Reshaping a nanobody against an RND transporter

The target, an RND transporter sequence from Pseudomonadota (possibly a single domain): MKAINTTLQAAILAAAFLAGAPAMADHDGHGQQAMSVVADTADGEIKKVDKPSGKLTIKHGELKNLGMGAMTMVFRVKDAAMLDKVKAGDKVRFTVENANGAMTVTAIEVAK

The starting binder, a 112-residue nanobody: EVQLVESGGGLVQAGGSLRLSCVASGITNRIFNGAWYRQPPGNERDWVATILGDETYYADSVKGRFTVSRDNAKNTLYLQMNSLEPEDTATYYCWDRLFNIWGQGTLVTVSS

Predicted complex (target, then binder):
Amino acid sequence: MKAINTTLQAAILAAAFLAGAPAMADHDGHGQQAMSVVADTADGEIKKVDKPSGKLTIKHGELKNLGMGAMTMVFRVKDAAMLDKVKAGDKVRFTVENANGAMTVTAIEVAK
Amino acid sequence: EVQLVESGGGLVQAGGSLRLSCVASGITNRIFNGAWYRQPPGNERDWVATILGDETYYADSVKGRFTVSRDNAKNTLYLQMNSLEPEDTATYYCWDRLFNIWGQGTLVTVSS
């Protein structure tokens, strides 16, 4: 039985280095292997917009490239202006990037 | 060729515990990012838990009872399953994000 699975996942080669220079002691060896960024796109519903902390709570569909099923989850946003584009109850399509476990929304669009 | 082998399944009474292992062969010098899925008899494969970098994620149905973990020295993912219930009966599969491959599965049967 070879490792056969037709689940096609787009390989993500967008290299986004999230390590800040000032946090030298916090950059251990794990960051080297996670230098590639895994990106995924899903549909979801905004459950909460937390402008003070720069976060969105989204009930989202499957994130296949990240190996996660549907769930409700808190995301950081790349650009605080995204928080002004959505409100609780909005149906959205969004792109998330994962780098070393950090989940960040990099694009978001309200669906009709 | 990278291959995944799950083990640790078996028959257990409700309320019991099991620890599943997923050993990857044919690769070294990486951080094992991956997930556990399960397929109940006659049903579709459901997401259970994911480990990406230092973060873990769980389906609502298992949160608080199951713990995914990694031993990178052994190139192994674990799934600790506590407080097992009959609805946890399924074949459990390991998934390797890097290679997008699956193991053969290990059967867990929970009896009342």
């Amino acid at each position: 039985m070879k490792a056969i699975n037709t689940t096609l996942q787009a390989a993500i080669l967008a290299a986004a280095f999230l390590a800040g220079a000032p946090a030298m002691a916090d950059h251990d060896g794990h960051g080297q292997q996670a230098m590639s960024v895994v990106a995924d796109t899903a549909d979801g519903e905004i459950k909460k917009v937390d402008k003070p902390s720069g976060k969105l709570t989204i009930k989202h569909g499957e994130l296949k490239n990240l190996g996660m099923g549907a769930m409700t989850m808190v995301f950081r946003v790349k650009d605080a202006a995204m928080l002004d584009k959505v409100k609780a109850g909005d149906k959205v399509r969004f792109t998330v990037e994962n780098a070393n476990g950090a989940m960040t929304v990099t694009a978001i669009e309200v669906a009709k | 060729e990278v291959q995944l082998v799950e083990s640790g399944g078996g028959l257990v009474q409700a309320g019991g515990s099991l620890r599943l292992s997923c050993v990857a062969s044919g690769i070294t010098n990486r951080i094992f990012n991956g997930a556990w899925y399960r397929q109940p008899p006659g049903n579709e494969r459901d997401w259970v838990a994911t480990i990406l970098g230092d973060e873990t994620y769980y389906a609502d149905s298992v949160k608080g009872r199951f713990t995914v973990s990694r031993d990178n020295a052994k190139n192994t993912l674990y799934l600790q399953m506590n407080s097992l219930e009959p609805e946890d009966t399924a074949t459990y599969y390991c998934w390797d994000r890097l290679f997008n491959i699956w193991g053969q599965g290990t059967l867990v049967t929970v009896s009342s």

The site centered on the target's loop from K64 to A70, with neighboring strands supplying V38, M71, M73 and M103. Loop glycines leave backbone accessible for hydrogen bonds, while leucine and methionine offer nonpolar surface. Residues are numbered sequentially along each chain, without an antibody numbering scheme. All structures and binding effects here were predicted by computer, and none was measured.

Initially, the binder's framework residues Y37 and W47 lay against the loop, and W47 and CDR2's T50 hydrogen bonded to the backbone of target G67. Binder L52, Y57, W95 and R97 completed the interface. Each mutant was compared with the parent sequence, meaning the best design up to that point.

The first mutant was R30Q/W95T/I101V. Binder W95, in CDR3, rested on target L66 and G67, while R30 and I101 had no consistent contacts. The calculation strongly disfavored the combination, and no reliable binding arrangement emerged. Removing the large tryptophan ring is a plausible cause, though the substitutions were not separated.

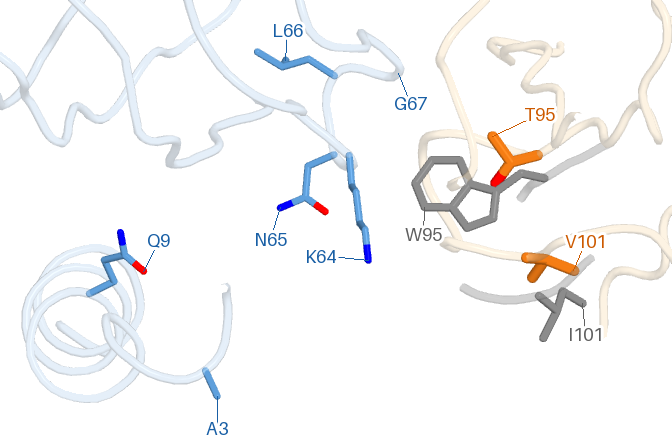
W95T and I101V near target K64 to G67, with old side chains in gray, new ones in orange and target residues in blue. The close-ups each come from a single predicted structure, whose polar contacts are dashed; the text goes by what most predictions agree on, which may be fewer bonds.

N29D put a negative charge in CDR1, where the asparagine had no regular contact with the target. It was disfavored by the calculation and left the binder's placement uncertain. The contacts do not explain why.

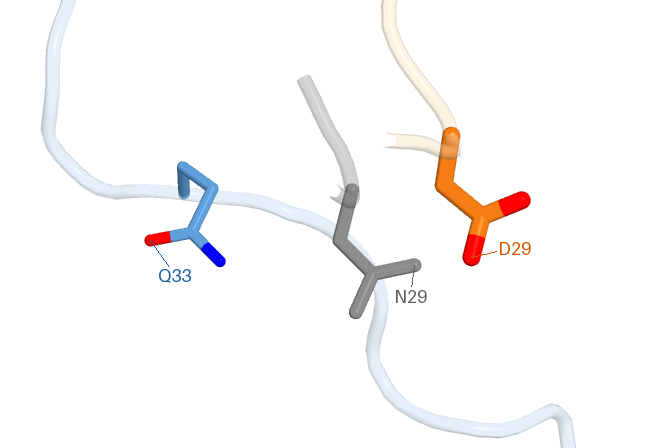
N29D beside target Q33.

In CDR2, L52M replaced a leucine that leaned on target L66. The calculation disfavored it and could not position the mutant with confidence. Methionine is also nonpolar, but its longer, more flexible chain may have fitted less neatly than branched leucine.

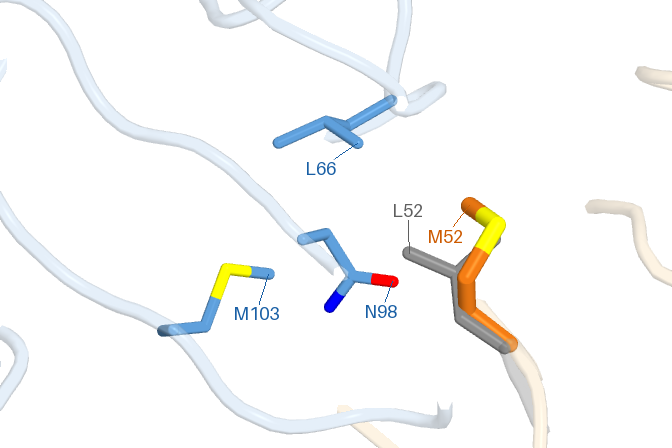
L52M laid onto the earlier pose, with target L66, N98 and M103.

W95R exchanged the ring lying over target L66 and G67 for an arginine. This mutant was heavily disfavored, with no dependable model of the complex. A flexible, charged side chain was probably a poor replacement for a broad aromatic face against leucine and exposed backbone.

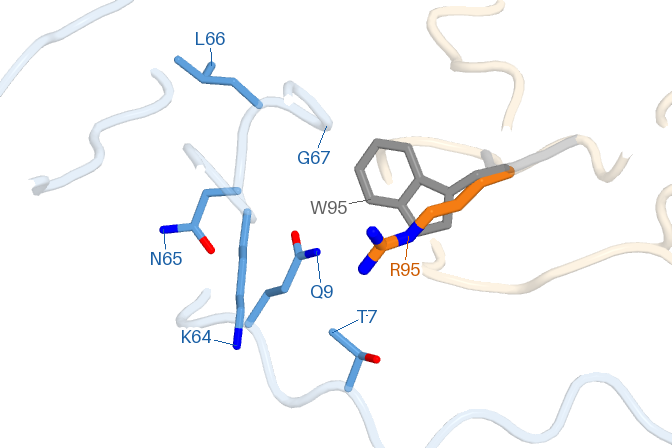
W95R laid onto the earlier pose, with target K64 to G67.

Y57F removed the hydroxyl from a CDR2 tyrosine that touched target M68, M73 and M103 and hydrogen bonded to the backbone of G101. The substitution was disfavored by the calculation, and the pose became uncertain. Since the ring remained, the hydroxyl seems to have mattered, perhaps through that bond.

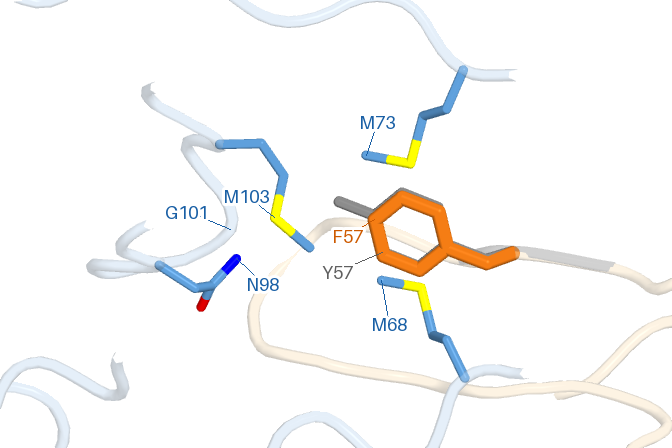
Y57F laid onto the earlier pose, with target M68, M73, G101 and M103.

R30L made a CDR1 position nonpolar, where the arginine had no lasting hold on the target. The calculation was essentially indifferent, and the parent sequence stayed. Leucine found no steady partner either, although the binder shifted and its Y57 lost touch with target M103. Position 30 apparently contributed little.

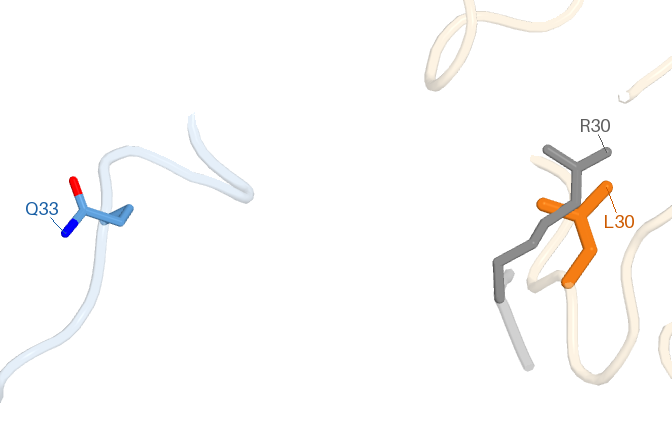
R30L beside target Q33.

L52H set a polar ring in place of the leucine resting on target L66. The calculation disfavored this mutant and gave no trustworthy pose. With methionine also disfavored, the position seemed to depend on leucine's shape as well as its nonpolar character.

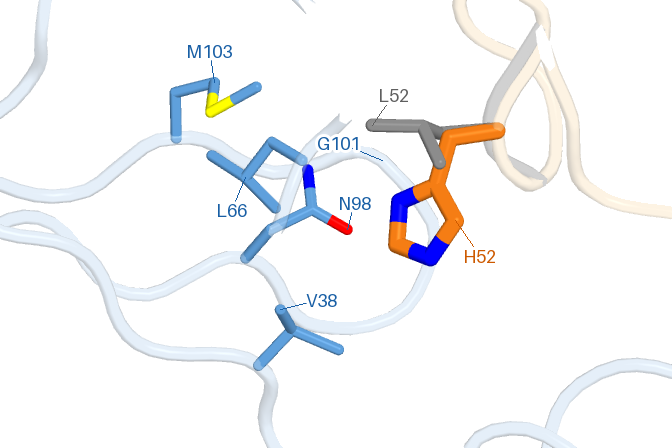
L52H laid onto the earlier pose, with target V38, L66, N98 and M103.

E55Q neutralized a CDR2 glutamate that only grazed target G101. It was favored by the calculation and became the parent sequence. The binder moved, but Q55 made no consistent contact. Shedding a charge at the rim may have helped, though no new interaction accounts for the gain.

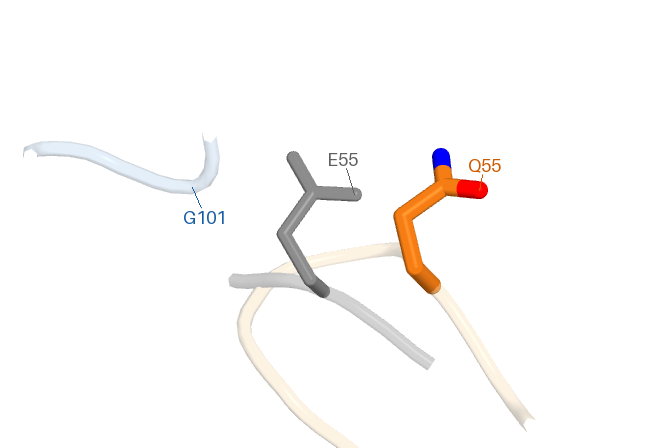
E55Q beside target G101.

R97T shortened a CDR3 arginine that lay against target V38. The calculation strongly disfavored it, and no convincing complex formed. In this parent sequence, the long arginine may have supplied support that threonine could not reach far enough to give.

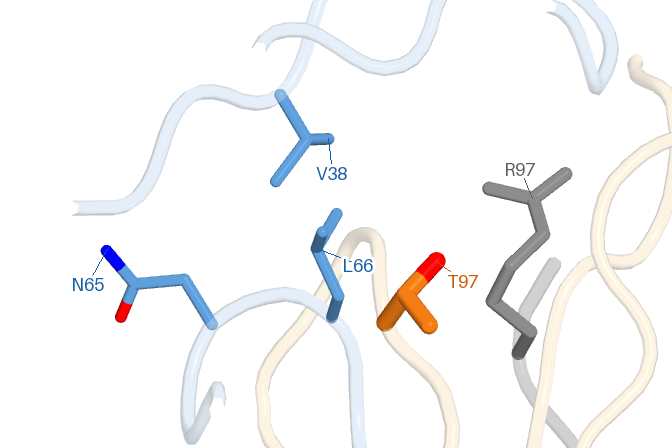
R97T with target V38, N65 and L66.

Next came I27D/N29K/N100R, changing two positions in CDR1 and one in CDR3, none with a regular target contact. The calculation favored the trio, and all three were carried forward. The pose shifted and binder R100 hydrogen bonded to target N65, while D27 and K29 had no steady partners. Arginine's reach offers a likely explanation, but the credit belongs to the set.

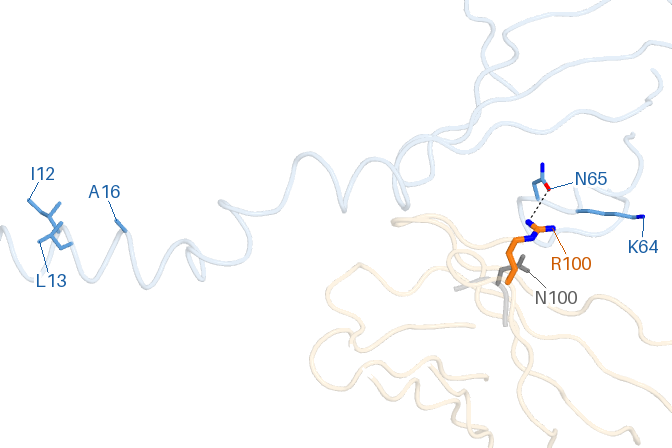
The binder's N100R with target K64 and N65.

R97T was then made in this new parent sequence, where the arginine still lay against target V38. It was strongly favored by the calculation and was kept. T97 settled against target L66 as the binder moved. In CDR1, I31 now touched target N100 and N33 hydrogen bonded to it. Binder W95 traded its packing on L66 and G67 for a hydrogen bond to the backbone of target N65, and W47 left target M71.

The same substitution had thus given opposite results, with only I27D/N29K/N100R distinguishing the backgrounds. Those changes may have supported an alternative seating, which a compact residue at 97 allowed the binder to adopt.

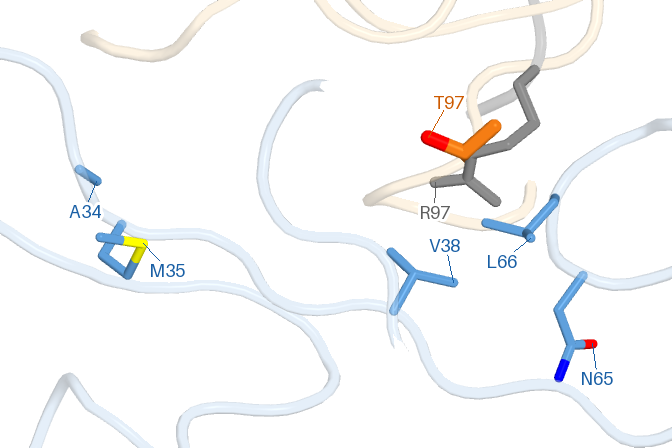
R97T with target A34, M35, V38, N65 and L66.

I31D replaced the CDR1 isoleucine that lay against target N100 and hydrogen bonded through its backbone to target Q33. The calculation disfavored the change. In a shifted pose, D31 hydrogen bonded to target N100, but the earlier contacts were gone. The new bond probably did not repay those losses and the cost of drawing a charge out of water.

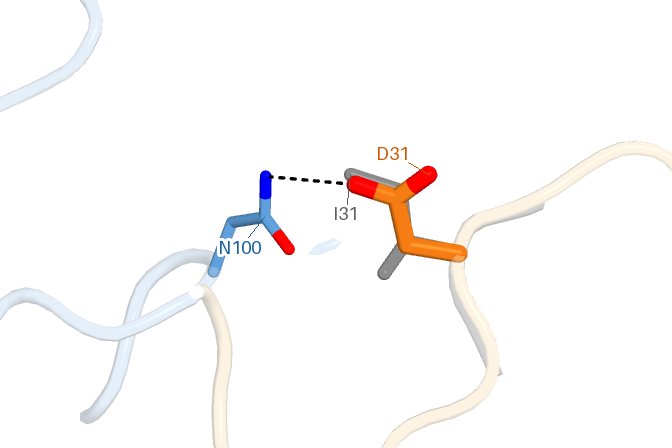
I31D with target N100, the old binder laid onto the new pose.

L98N made a polar residue of the CDR3 leucine touching target S36. It was neither favored nor disfavored to any real degree, so leucine stayed. The asparagine had no stable contact, but the binder shifted so that T97 reached target V38 and hydrogen bonded to the backbone of L66. These gains may have offset the loss.

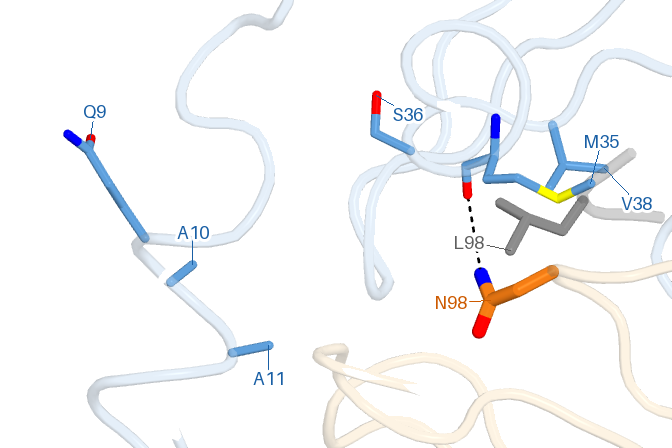
The binder's L98N with target M35, S36 and V38.

Q55L/W95F/L98K altered a glutamine that skimmed target G101, the tryptophan lying on target N65 and bonding to its backbone, and the leucine on target S36. Together they were heavily disfavored by the calculation. L55 had no steady partner, F95 touched N65 and G67, and K98 only brushed S36 and V38. The pose moved, and binder I31 and N33 both lost target N100. Phenylalanine lacks tryptophan's hydrogen-bonding NH, which may have contributed, though its effect was not isolated.

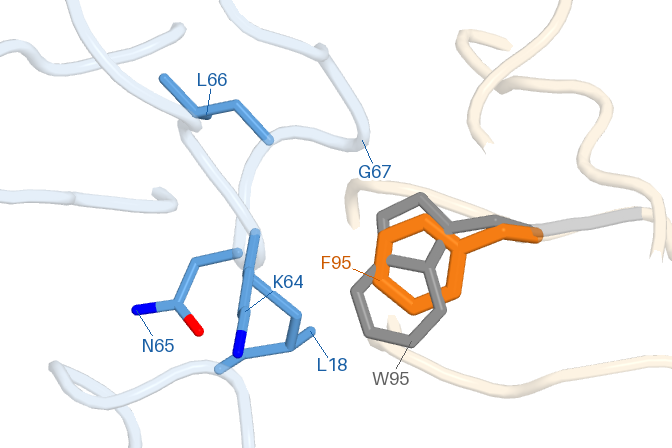
W95F with target K64 to G67, the old binder laid onto the new pose.

Y57S/T97S/L98R changed the tyrosine now spanning target M68, M71 and M73, the threonine on target L66 and the leucine on target S36. The calculation strongly disfavored this mutant and found no reliable pose. Both serines removed nonpolar surface, a likely cost that cannot be separated from the added arginine.

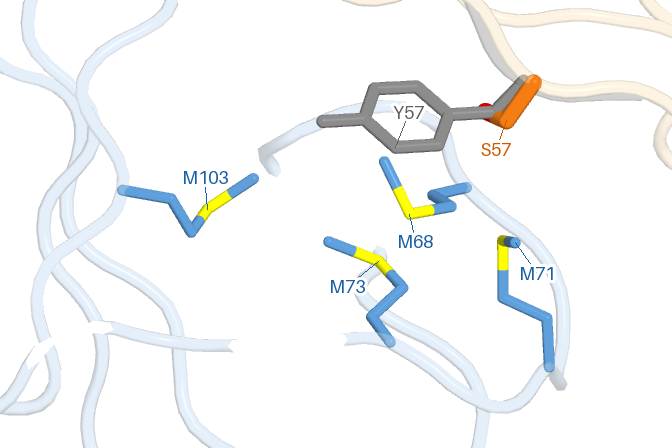
Y57S laid onto the earlier pose, with target M68, M71, M73 and M103.

In K29R/L52E/Y57F, the original lysine shared a backbone hydrogen bond with target A34, the leucine touched target L66 and N98, and the tyrosine covered the methionines. The combination was sharply disfavored, leaving the complex uncertain. A charge beside L66 is a reasonable suspect, but Y57F had also been disfavored alone in the starting design.

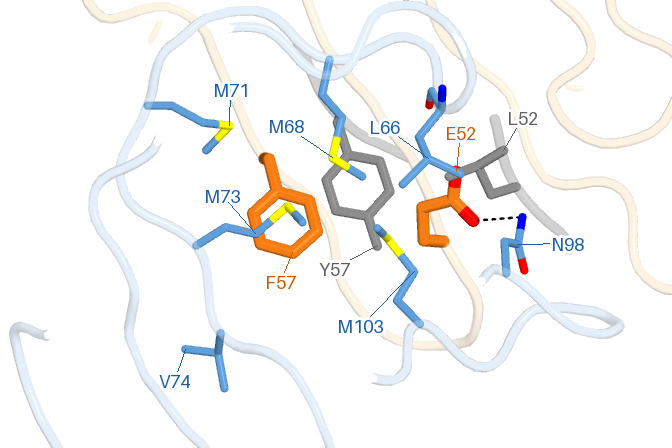
L52E and Y57F with target L66, M68, M71, M73 and N98.

K29T/G53L/Y57F changed that same lysine and tyrosine, along with a CDR2 glycine lightly touching target N100 and G101. The calculation disfavored it by a wide margin, without a dependable pose. Leucine may have crowded the target or strained a turn suited to glycine, though the other substitutions could also be responsible.

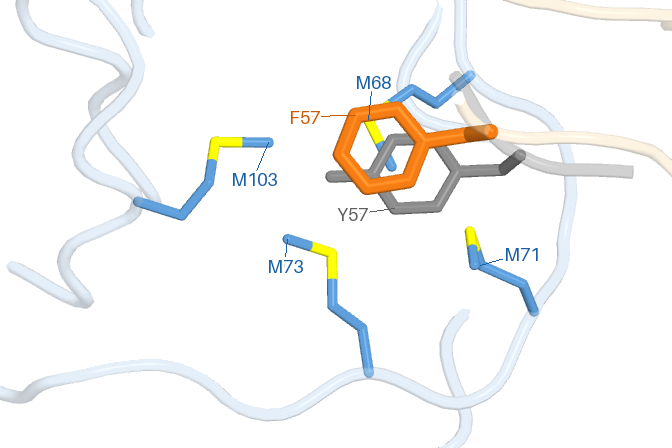
Y57F with target M68, M71, M73 and M103.

The best design was I27D/N29K/E55Q/R97T/N100R, strongly favored over the start and with a confidently predicted interface.

Its sequence: EVQLVESGGGLVQAGGSLRLSCVASGDTKRIFNGAWYRQPPGNERDWVATILGDQTYYADSVKGRFTVSRDNAKNTLYLQMNSLEPEDTATYYCWDTLFRIWGQGTLVTVSS

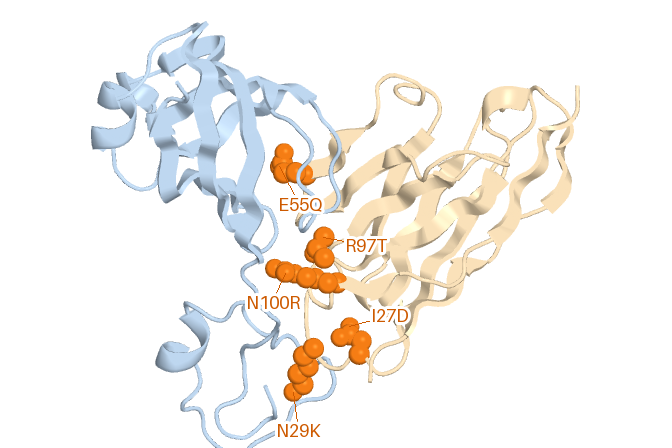
The final complex, with the target in pale blue, the binder in pale orange and side chains changed from the start as orange spheres.

Against this target, the predictions favor a binder that holds the N65 to G69 loop through both packing and backbone hydrogen bonds. Binder W47 and T50 bonded to target G67, and Y37 to M68, although these positions were never varied. Among those tested, the preferences were leucine at 52 against target L66, tyrosine at 57 over the methionines, and tryptophan at 95 beside target N65. At the edge, nonpolar isoleucine at 31, with N33 nearby, suited target N100, while position 30 tolerated leucine and 98 asparagine.

The predictions also favor neutral glutamine at 55 and compact threonine at 97, the latter only in the presence of D27, K29 and R100, whose long side chain lay against target N65 in the final model. They argue against acidic residues at 29 or 31, replacing W95 with a charged residue, and assuming that near matches such as L52M or Y57F are harmless.